# Residue swaps in an antibody Fv designed against an Amorphus thioredoxin

## The starting design

The starting design was an antibody Fv modelled against a thiol-disulfide isomerase/thioredoxin from Amorphus, with both VH and VL at the interface.

Target sequence: MAAENAAGLSEVATGTLAGFTPTDKATDLSSLSFRNGAGEPVTLADFSGKTVLLNLWATWCAPCRAEMPSLDNLEDQRGSDDFQVVAVSVDTKTDGRAEKFYEETGIDDLVFFIEPTLTLFNTLKENGLAYGMPTTLLIDGNGCHVGSLNGPAEWDAPEALALVDAALAERDGTSAE

Starting design: VH: EVQLQQSGPVLVKPGASVKISCKASGYTFTDKSMHWVRQSNGKSLEWIGRISPLFDTTSYKHNFKDKASLTVDKSSSTAYMELHSLTSEDSAVYYCARADLDYWGQGTTLTVSS VL: QAVVTQESALTTSPGETVTLTCRSSTGFSEFMQTPNWVQEKPDHLFTGLIAGNLERVPGVPARFSGSLIGDKAALTITGAQTEDEAIYFCALGSPQGTVFGGGTKLTVL

Structure prediction before any mutation:
Amino acid sequence: MAAENAAGLSEVATGTLAGFTPTDKATDLSSLSFRNGAGEPVTLADFSGKTVLLNLWATWCAPCRAEMPSLDNLEDQRGSDDFQVVAVSVDTKTDGRAEKFYEETGIDDLVFFIEPTLTLFNTLKENGLAYGMPTTLLIDGNGCHVGSLNGPAEWDAPEALALVDAALAERDGTSAE
Amino acid sequence: EVQLQQSGPVLVKPGASVKISCKASGYTFTDKSMHWVRQSNGKSLEWIGRISPLFDTTSYKHNFKDKASLTVDKSSSTAYMELHSLTSEDSAVYYCARADLDYWGQGTTLTVSS
Amino acid sequence: QAVVTQESALTTSPGETVTLTCRSSTGFSEFMQTPNWVQEKPDHLFTGLIAGNLERVPGVPARFSGSLIGDKAALTITGAQTEDEAIYFCALGSPQGTVFGGGTKLTVL
């Protein structure tokens, strides 16, 4: 259950992830909605079967911009059929500025997502799952909330890789051997 | 117009339990979490917890985890707080407040008297 | 644990501009991590004034505005009225719950 997963994740959530808060209750977040790069609606249910690291960011958010290369590196190192970083821009202007940031920063591995109405962020905030930006949620293959970090992190640091590996091990029910 | 209507004042003896209601109107009930807050005779506000009808989840301040139980009835757009094992220290005015603390109930006075 | 600190009392006069402040031990961020402001009037009448992200609650008079000034959050009342005499609470949400300041008693004389 989520409480047992929370204990295991707390042990590896150190250093840059010291603020990571595992949930003691699994919340089904599969209905959360945003858009892909073609402007088409997607939901977290479309990622069923994958552990998802959902990240909310914006071009006007300096700490968000600072961590994006590390999220890209995490996707490069752990992206698979079982894991994906889902970084969603909450920029309300749809003039291409978030896409341009990816280009200028050399973001090569992250898939582009955007939610320009703020419905995604406001839904999370109003339900106690977000408190500012950046906000990062770890979500299991059933679309259920596993834990959160409010604020930036070095997502390619050893503790971040360990967090993802621990989350994947819990999903499969296999020991880390 | 958003309104939160709470149940009336309660006078109980120590050790009792009480259930306070908060009926919401003027918005889609499942769109917003409901907070519960108390104000003691020292004028301080103390957050008790939050319930999300959207996600069917609860969260409690650490010292209220065994004191309070939050529930909702979606069909009547009503939130409930049950308080357990009451002592005189629990005497306060209790409020429901919609997420982002934008709309508040009128308060429910709880008096626990030996 | 965050600690939210407010002035205990302030006095102003009708028509004056007054600013109430709120400081958090964990700080505030212009990146949508801002406190709520709530007004308490006599008979335990609570109303939200400023929602998170510094937005005025619908129906709240335009004389109320929320902002960040340095490391503090601020509630400014531009052209205070006698009906604004009340206690004002600052509240900050976190994963551990909502933390309220001690409240500022505003007197309008």

Numbering is sequential along each chain. Binder residues are marked VH or VL, and unmarked residues are the target's.

VH Phe55 lay against Thr27, Leu29, Thr123, Asn127 and Leu129, while VH Lys32 formed a salt bridge with Glu126. VL Phe31 rested on Trp60 and Pro63, and VL Gln33, VL Ser94 and VL Pro95 gathered around Tyr131. Every structure and outcome here was computed, and none was measured in a laboratory. Each variant was compared with the baseline, the best design up to that point.

## VL Gln33His

VL Gln33, which leaned on Tyr131 from CDR-L1, was swapped for histidine. The variant was predicted to bind much more tightly and became the baseline. Histidine kept the contact and added a hydrogen bond to the Tyr131 backbone, while VL Met32 reached Met133. The added bond probably helped seat the loop.

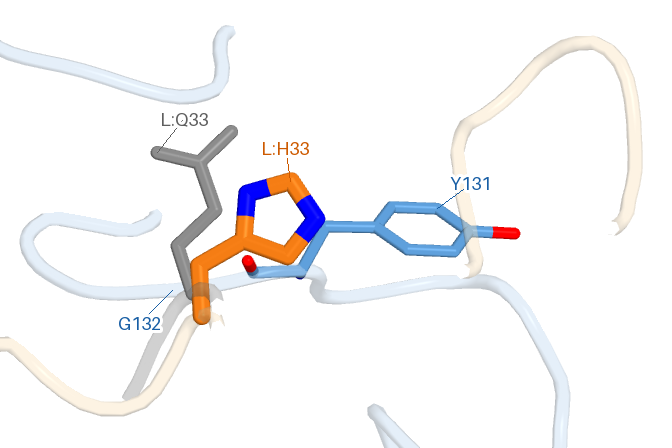
VL Gln33His beside Tyr131 and Gly132, with the old side chain gray, the new one orange and target residues blue. These views use one predicted model apiece and draw its polar contacts as dashes; the description keeps to bonds found in a majority of the models.

## VL His33Phe

Phenylalanine replaced VL His33, which touched Tyr131 and hydrogen-bonded to its backbone. The modelled interaction got weaker. Phenylalanine still met Tyr131 and made a backbone-to-backbone bond, but VL Met32 moved from Trp60, Leu118 and Phe121 to Gly132 and Asn150. An aromatic ring alone was apparently not enough to position the loop.

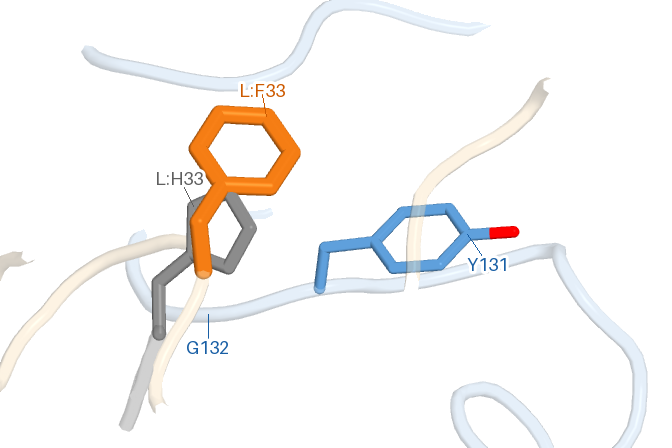
VL His33Phe with Tyr131 and Gly132.

## VL Phe31Val

VL Phe31, in contact with Trp60, Cys61, Pro63 and Met133, became valine. This variant ranked lower. A backbone bond with Met133 survived, but packing against Pro63 and Met133 was lost, as was the VL His33 hydrogen bond. Valine was probably too short to cover this surface.

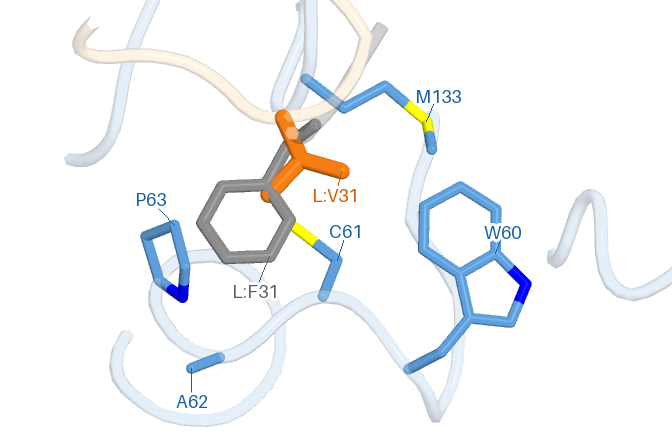
VL Phe31Val with Trp60, Cys61, Pro63 and Met133.

## VL Met32Val

VL Met32, nestled among Trp60, Leu118, Phe121 and Met133, was changed to valine. The swap was predicted to diminish binding sharply. The Fv could not be placed reliably, leaving its contacts unknown. A short, branched side chain may lack the reach this hydrophobic patch needs.

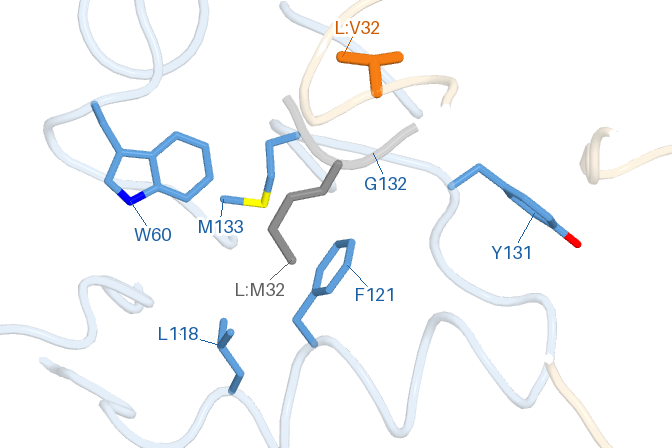
VL Met32Val laid onto the baseline pose, with Trp60, Leu118, Phe121 and Met133.

## VL Met32Asn

Asparagine was substituted for VL Met32 in the same hydrophobic patch. The variant ranked far lower. No dependable pose emerged, but a shorter, polar side chain would plausibly fit poorly among these nonpolar residues.

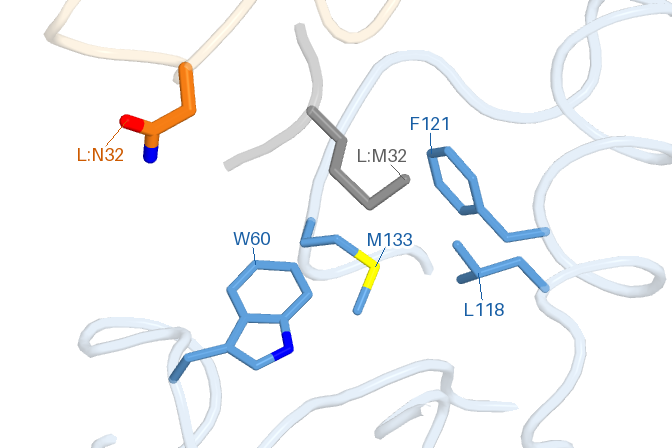
VL Met32Asn laid onto the baseline pose, with Trp60, Leu118, Phe121 and Met133.

## VL Met32Ala

Alanine took the place of VL Met32 against that patch. Predicted binding was much weaker, and the pose was again uncertain. Together, the three swaps suggested that methionine's long, flexible, nonpolar side chain mattered.

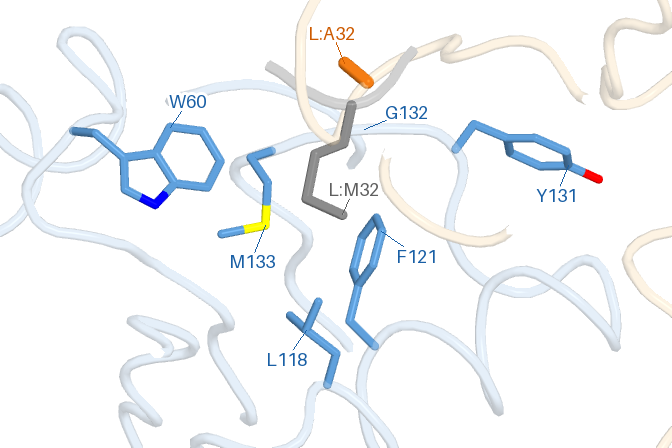
VL Met32Ala with Trp60, Leu118, Phe121 and Met133.

## VH Thr57Asp

In CDR-H2, VH Thr57 touched Thr27 and was swapped for aspartate. This was predicted to boost binding, and it joined VL Gln33His in the baseline. Aspartate traded the Thr27 contact for a salt bridge with Lys25, so charge pairing was the likely benefit.

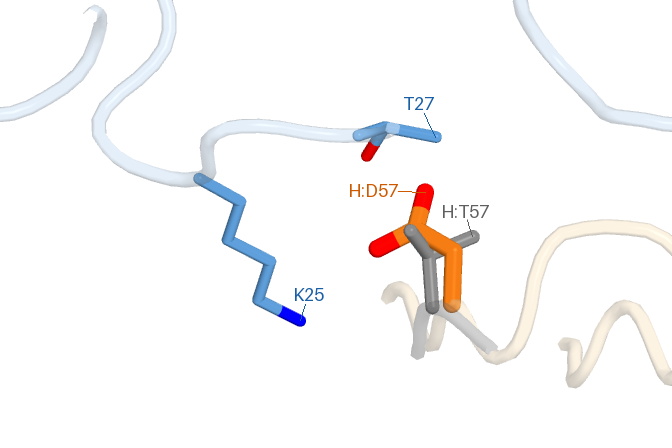
VH Thr57Asp with Lys25 and Thr27.

## VL Asn53Asp

VL Asn53 in CDR-L2, which only grazed Lys125, became aspartate. The modelled interaction got much weaker. Aspartate formed no salt bridge with the lysine, and VL Met32 lost Trp60 and Phe121. An unpaired charge near the hydrophobic patch may have disturbed its packing.

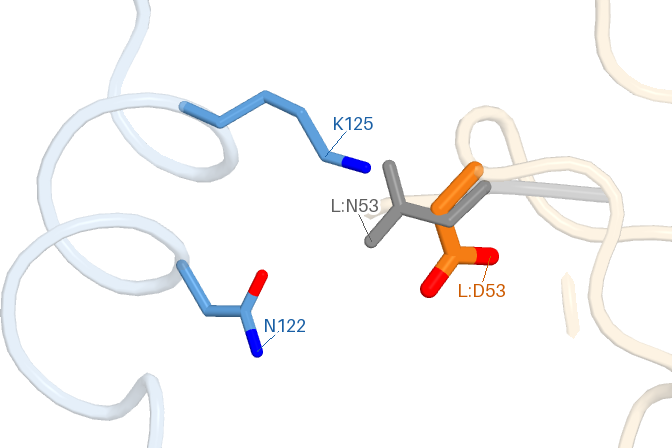
VL Asn53Asp with Asn122 and Lys125.

## VH Ser33Met

Methionine replaced VH Ser33 of CDR-H1, which hydrogen-bonded to the Glu126 backbone and touched Asn127. The variant was predicted to bind more weakly. Methionine made a backbone bond with Glu126 and contacted Asn127 and Gly128, but the VH Asp57 salt bridge disappeared and VL Met32 left Trp60. The extra bulk may have shifted the Fv.

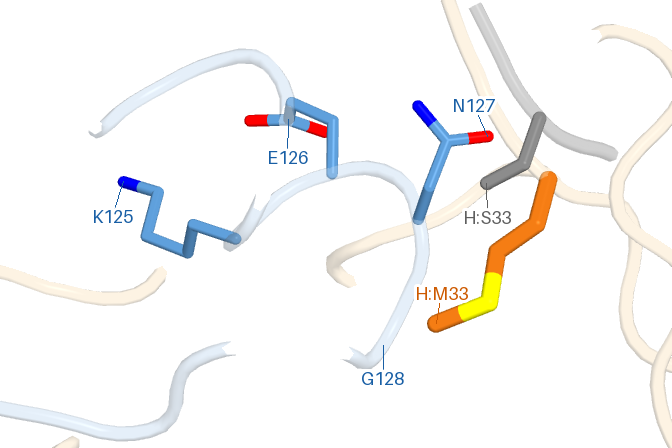
VH Ser33Met with Glu126, Asn127 and Gly128.

## VL Phe31Trp

VL Phe31, resting on Trp60, Cys61 and Pro63, was changed to tryptophan. The variant ranked far below the baseline. Tryptophan kept the same partners and the backbone bond with Met133, so the contacts did not explain the drop.

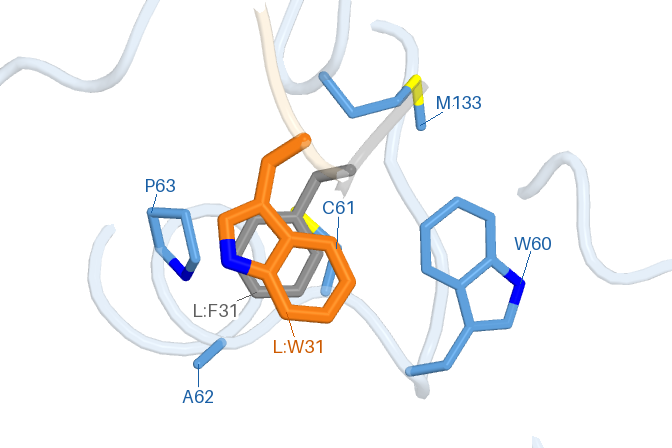
VL Phe31Trp with Trp60, Cys61, Pro63 and Met133.

## VH Ala99Arg

VH Ala99 in CDR-H3 lay against Glu126 and was swapped for arginine. The swap was predicted to diminish binding. Arginine touched Lys125 and Glu126 and bonded to the Lys125 backbone, but VH Ser33 lost its hydrogen bond. Lys25 also switched from VH Asp57 and VH Thr58 to VH Asp56. Accommodating the long side chain seemingly cost more than it gained.

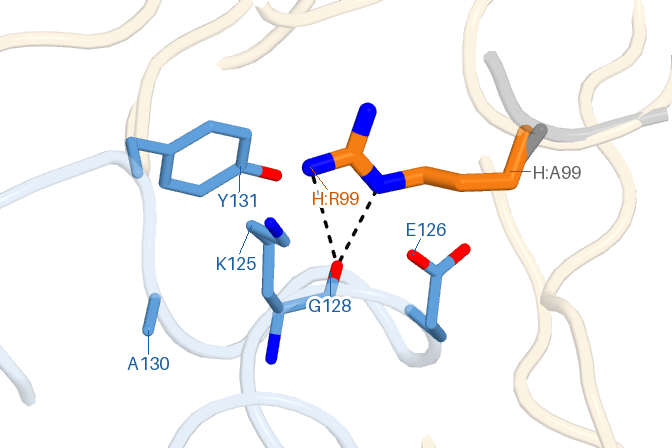
VH Ala99Arg with Lys125 and Glu126, the baseline laid onto the variant's pose.

## VH Phe55Ile

Isoleucine replaced VH Phe55, whose partners were Thr27, Leu29, Leu32, Thr123, Asn127 and Leu129. The variant was predicted to bind much more weakly. Of those contacts, only Asn127 remained, suggesting that the broad ring spanned a surface the smaller, branched side chain could not.

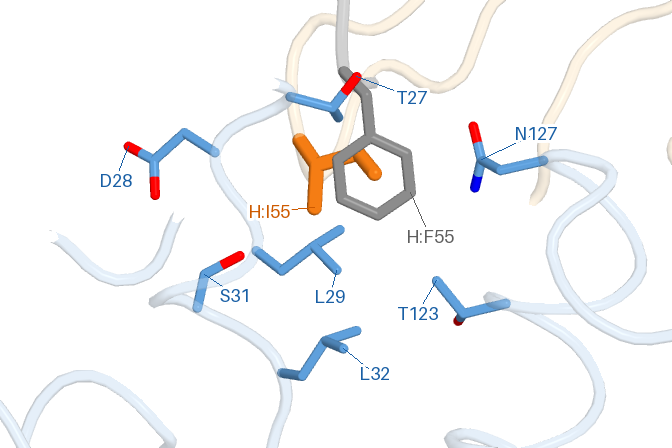
VH Phe55Ile with Thr27, Leu29, Leu32, Thr123 and Asn127.

## VL Asn53Leu

VL Asn53, in marginal contact with Lys125, became leucine. The modelled interaction got stronger, and the swap was carried into the baseline. Leucine settled against Trp60, Leu118 and Phe121, while VH Asp100 met Lys125 and no longer sat near the like-charged Glu126. This position apparently suited a side chain that could join the hydrophobic patch, consistent with the aspartate result.

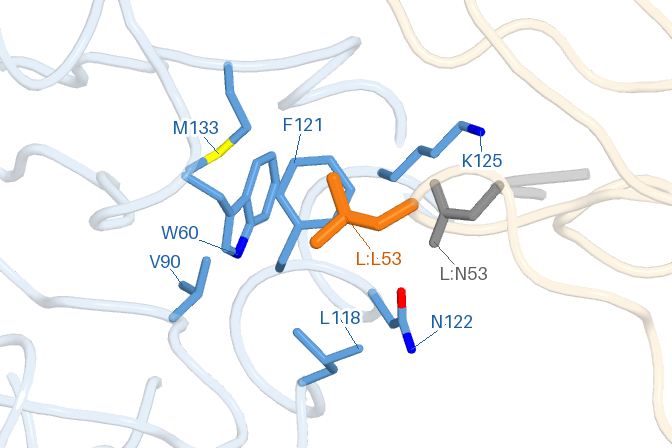
VL Asn53Leu with Trp60, Leu118, Phe121 and Lys125.

## VH Leu54His

VH Leu54, which brushed Thr123 and Asn127, was swapped for histidine. Predicted binding was essentially unchanged, and the baseline was kept. Histidine found no consistent partner, so probably neither residue contributed much.

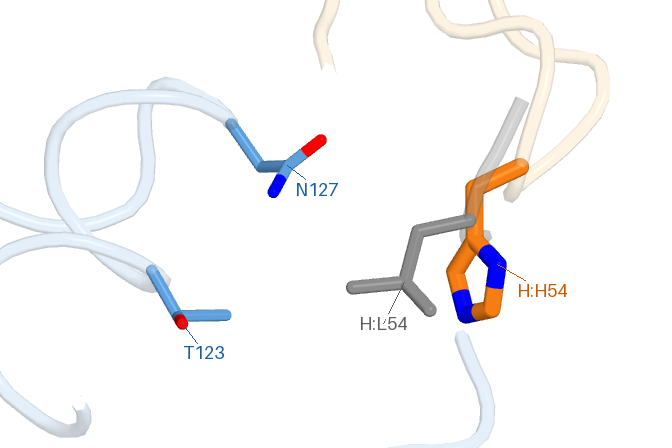
VH Leu54His with Thr123 and Asn127.

## VH Thr57Asp + VL Gln33His + VL Asn53Leu

The best design carried these three swaps and ranked far higher than the start.

Final design: VH: EVQLQQSGPVLVKPGASVKISCKASGYTFTDKSMHWVRQSNGKSLEWIGRISPLFDDTSYKHNFKDKASLTVDKSSSTAYMELHSLTSEDSAVYYCARADLDYWGQGTTLTVSS VL: QAVVTQESALTTSPGETVTLTCRSSTGFSEFMHTPNWVQEKPDHLFTGLIAGLLERVPGVPARFSGSLIGDKAALTITGAQTEDEAIYFCALGSPQGTVFGGGTKLTVL

Its confidently predicted interface showed CDR-L1 in a shifted position. VL Phe31 lay along Tyr131 to Pro134, Asn150 and Gly151, while VL Met32 covered Trp60, Cys61 and Pro63. VL Thr34 now hydrogen-bonded to the Tyr131 backbone in place of VL His33, so the earlier explanations for this loop remain tentative. Lys125 formed a salt bridge with VH Asp100 and hydrogen bonds with VL Thr34, VL Asn36 and VL Gly52.

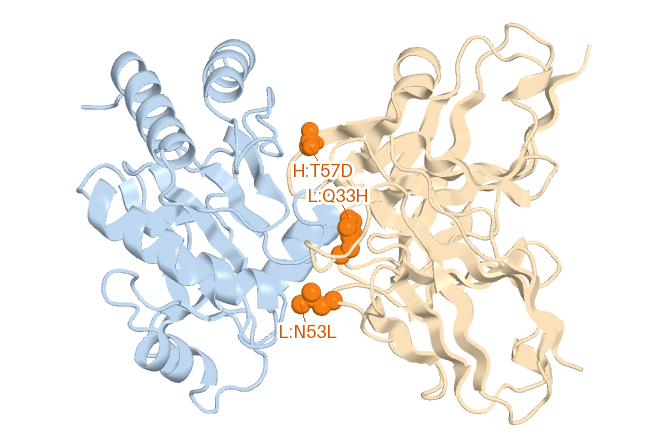
The final complex, with the target pale blue, the binder pale orange and side chains that differ from the start as orange spheres.

## What this target wants from a binder

The predictions favored nonpolar cover around Trp60, Leu118 and Phe121, supplied by methionine at VL 32 and leucine at VL 53. They also favored phenylalanine at VL 31 and VH 55, histidine at VL 33, and aspartate at VH 57 opposite Lys25. The best design paired two further charges, VH Lys32 with Glu126 and VH Asp100 with Lys125.

The predictions argued against shortening VL Met32, making either phenylalanine smaller, enlarging VL Phe31, putting a negative charge at VL 53, or adding long side chains at VH 33 and VH 99.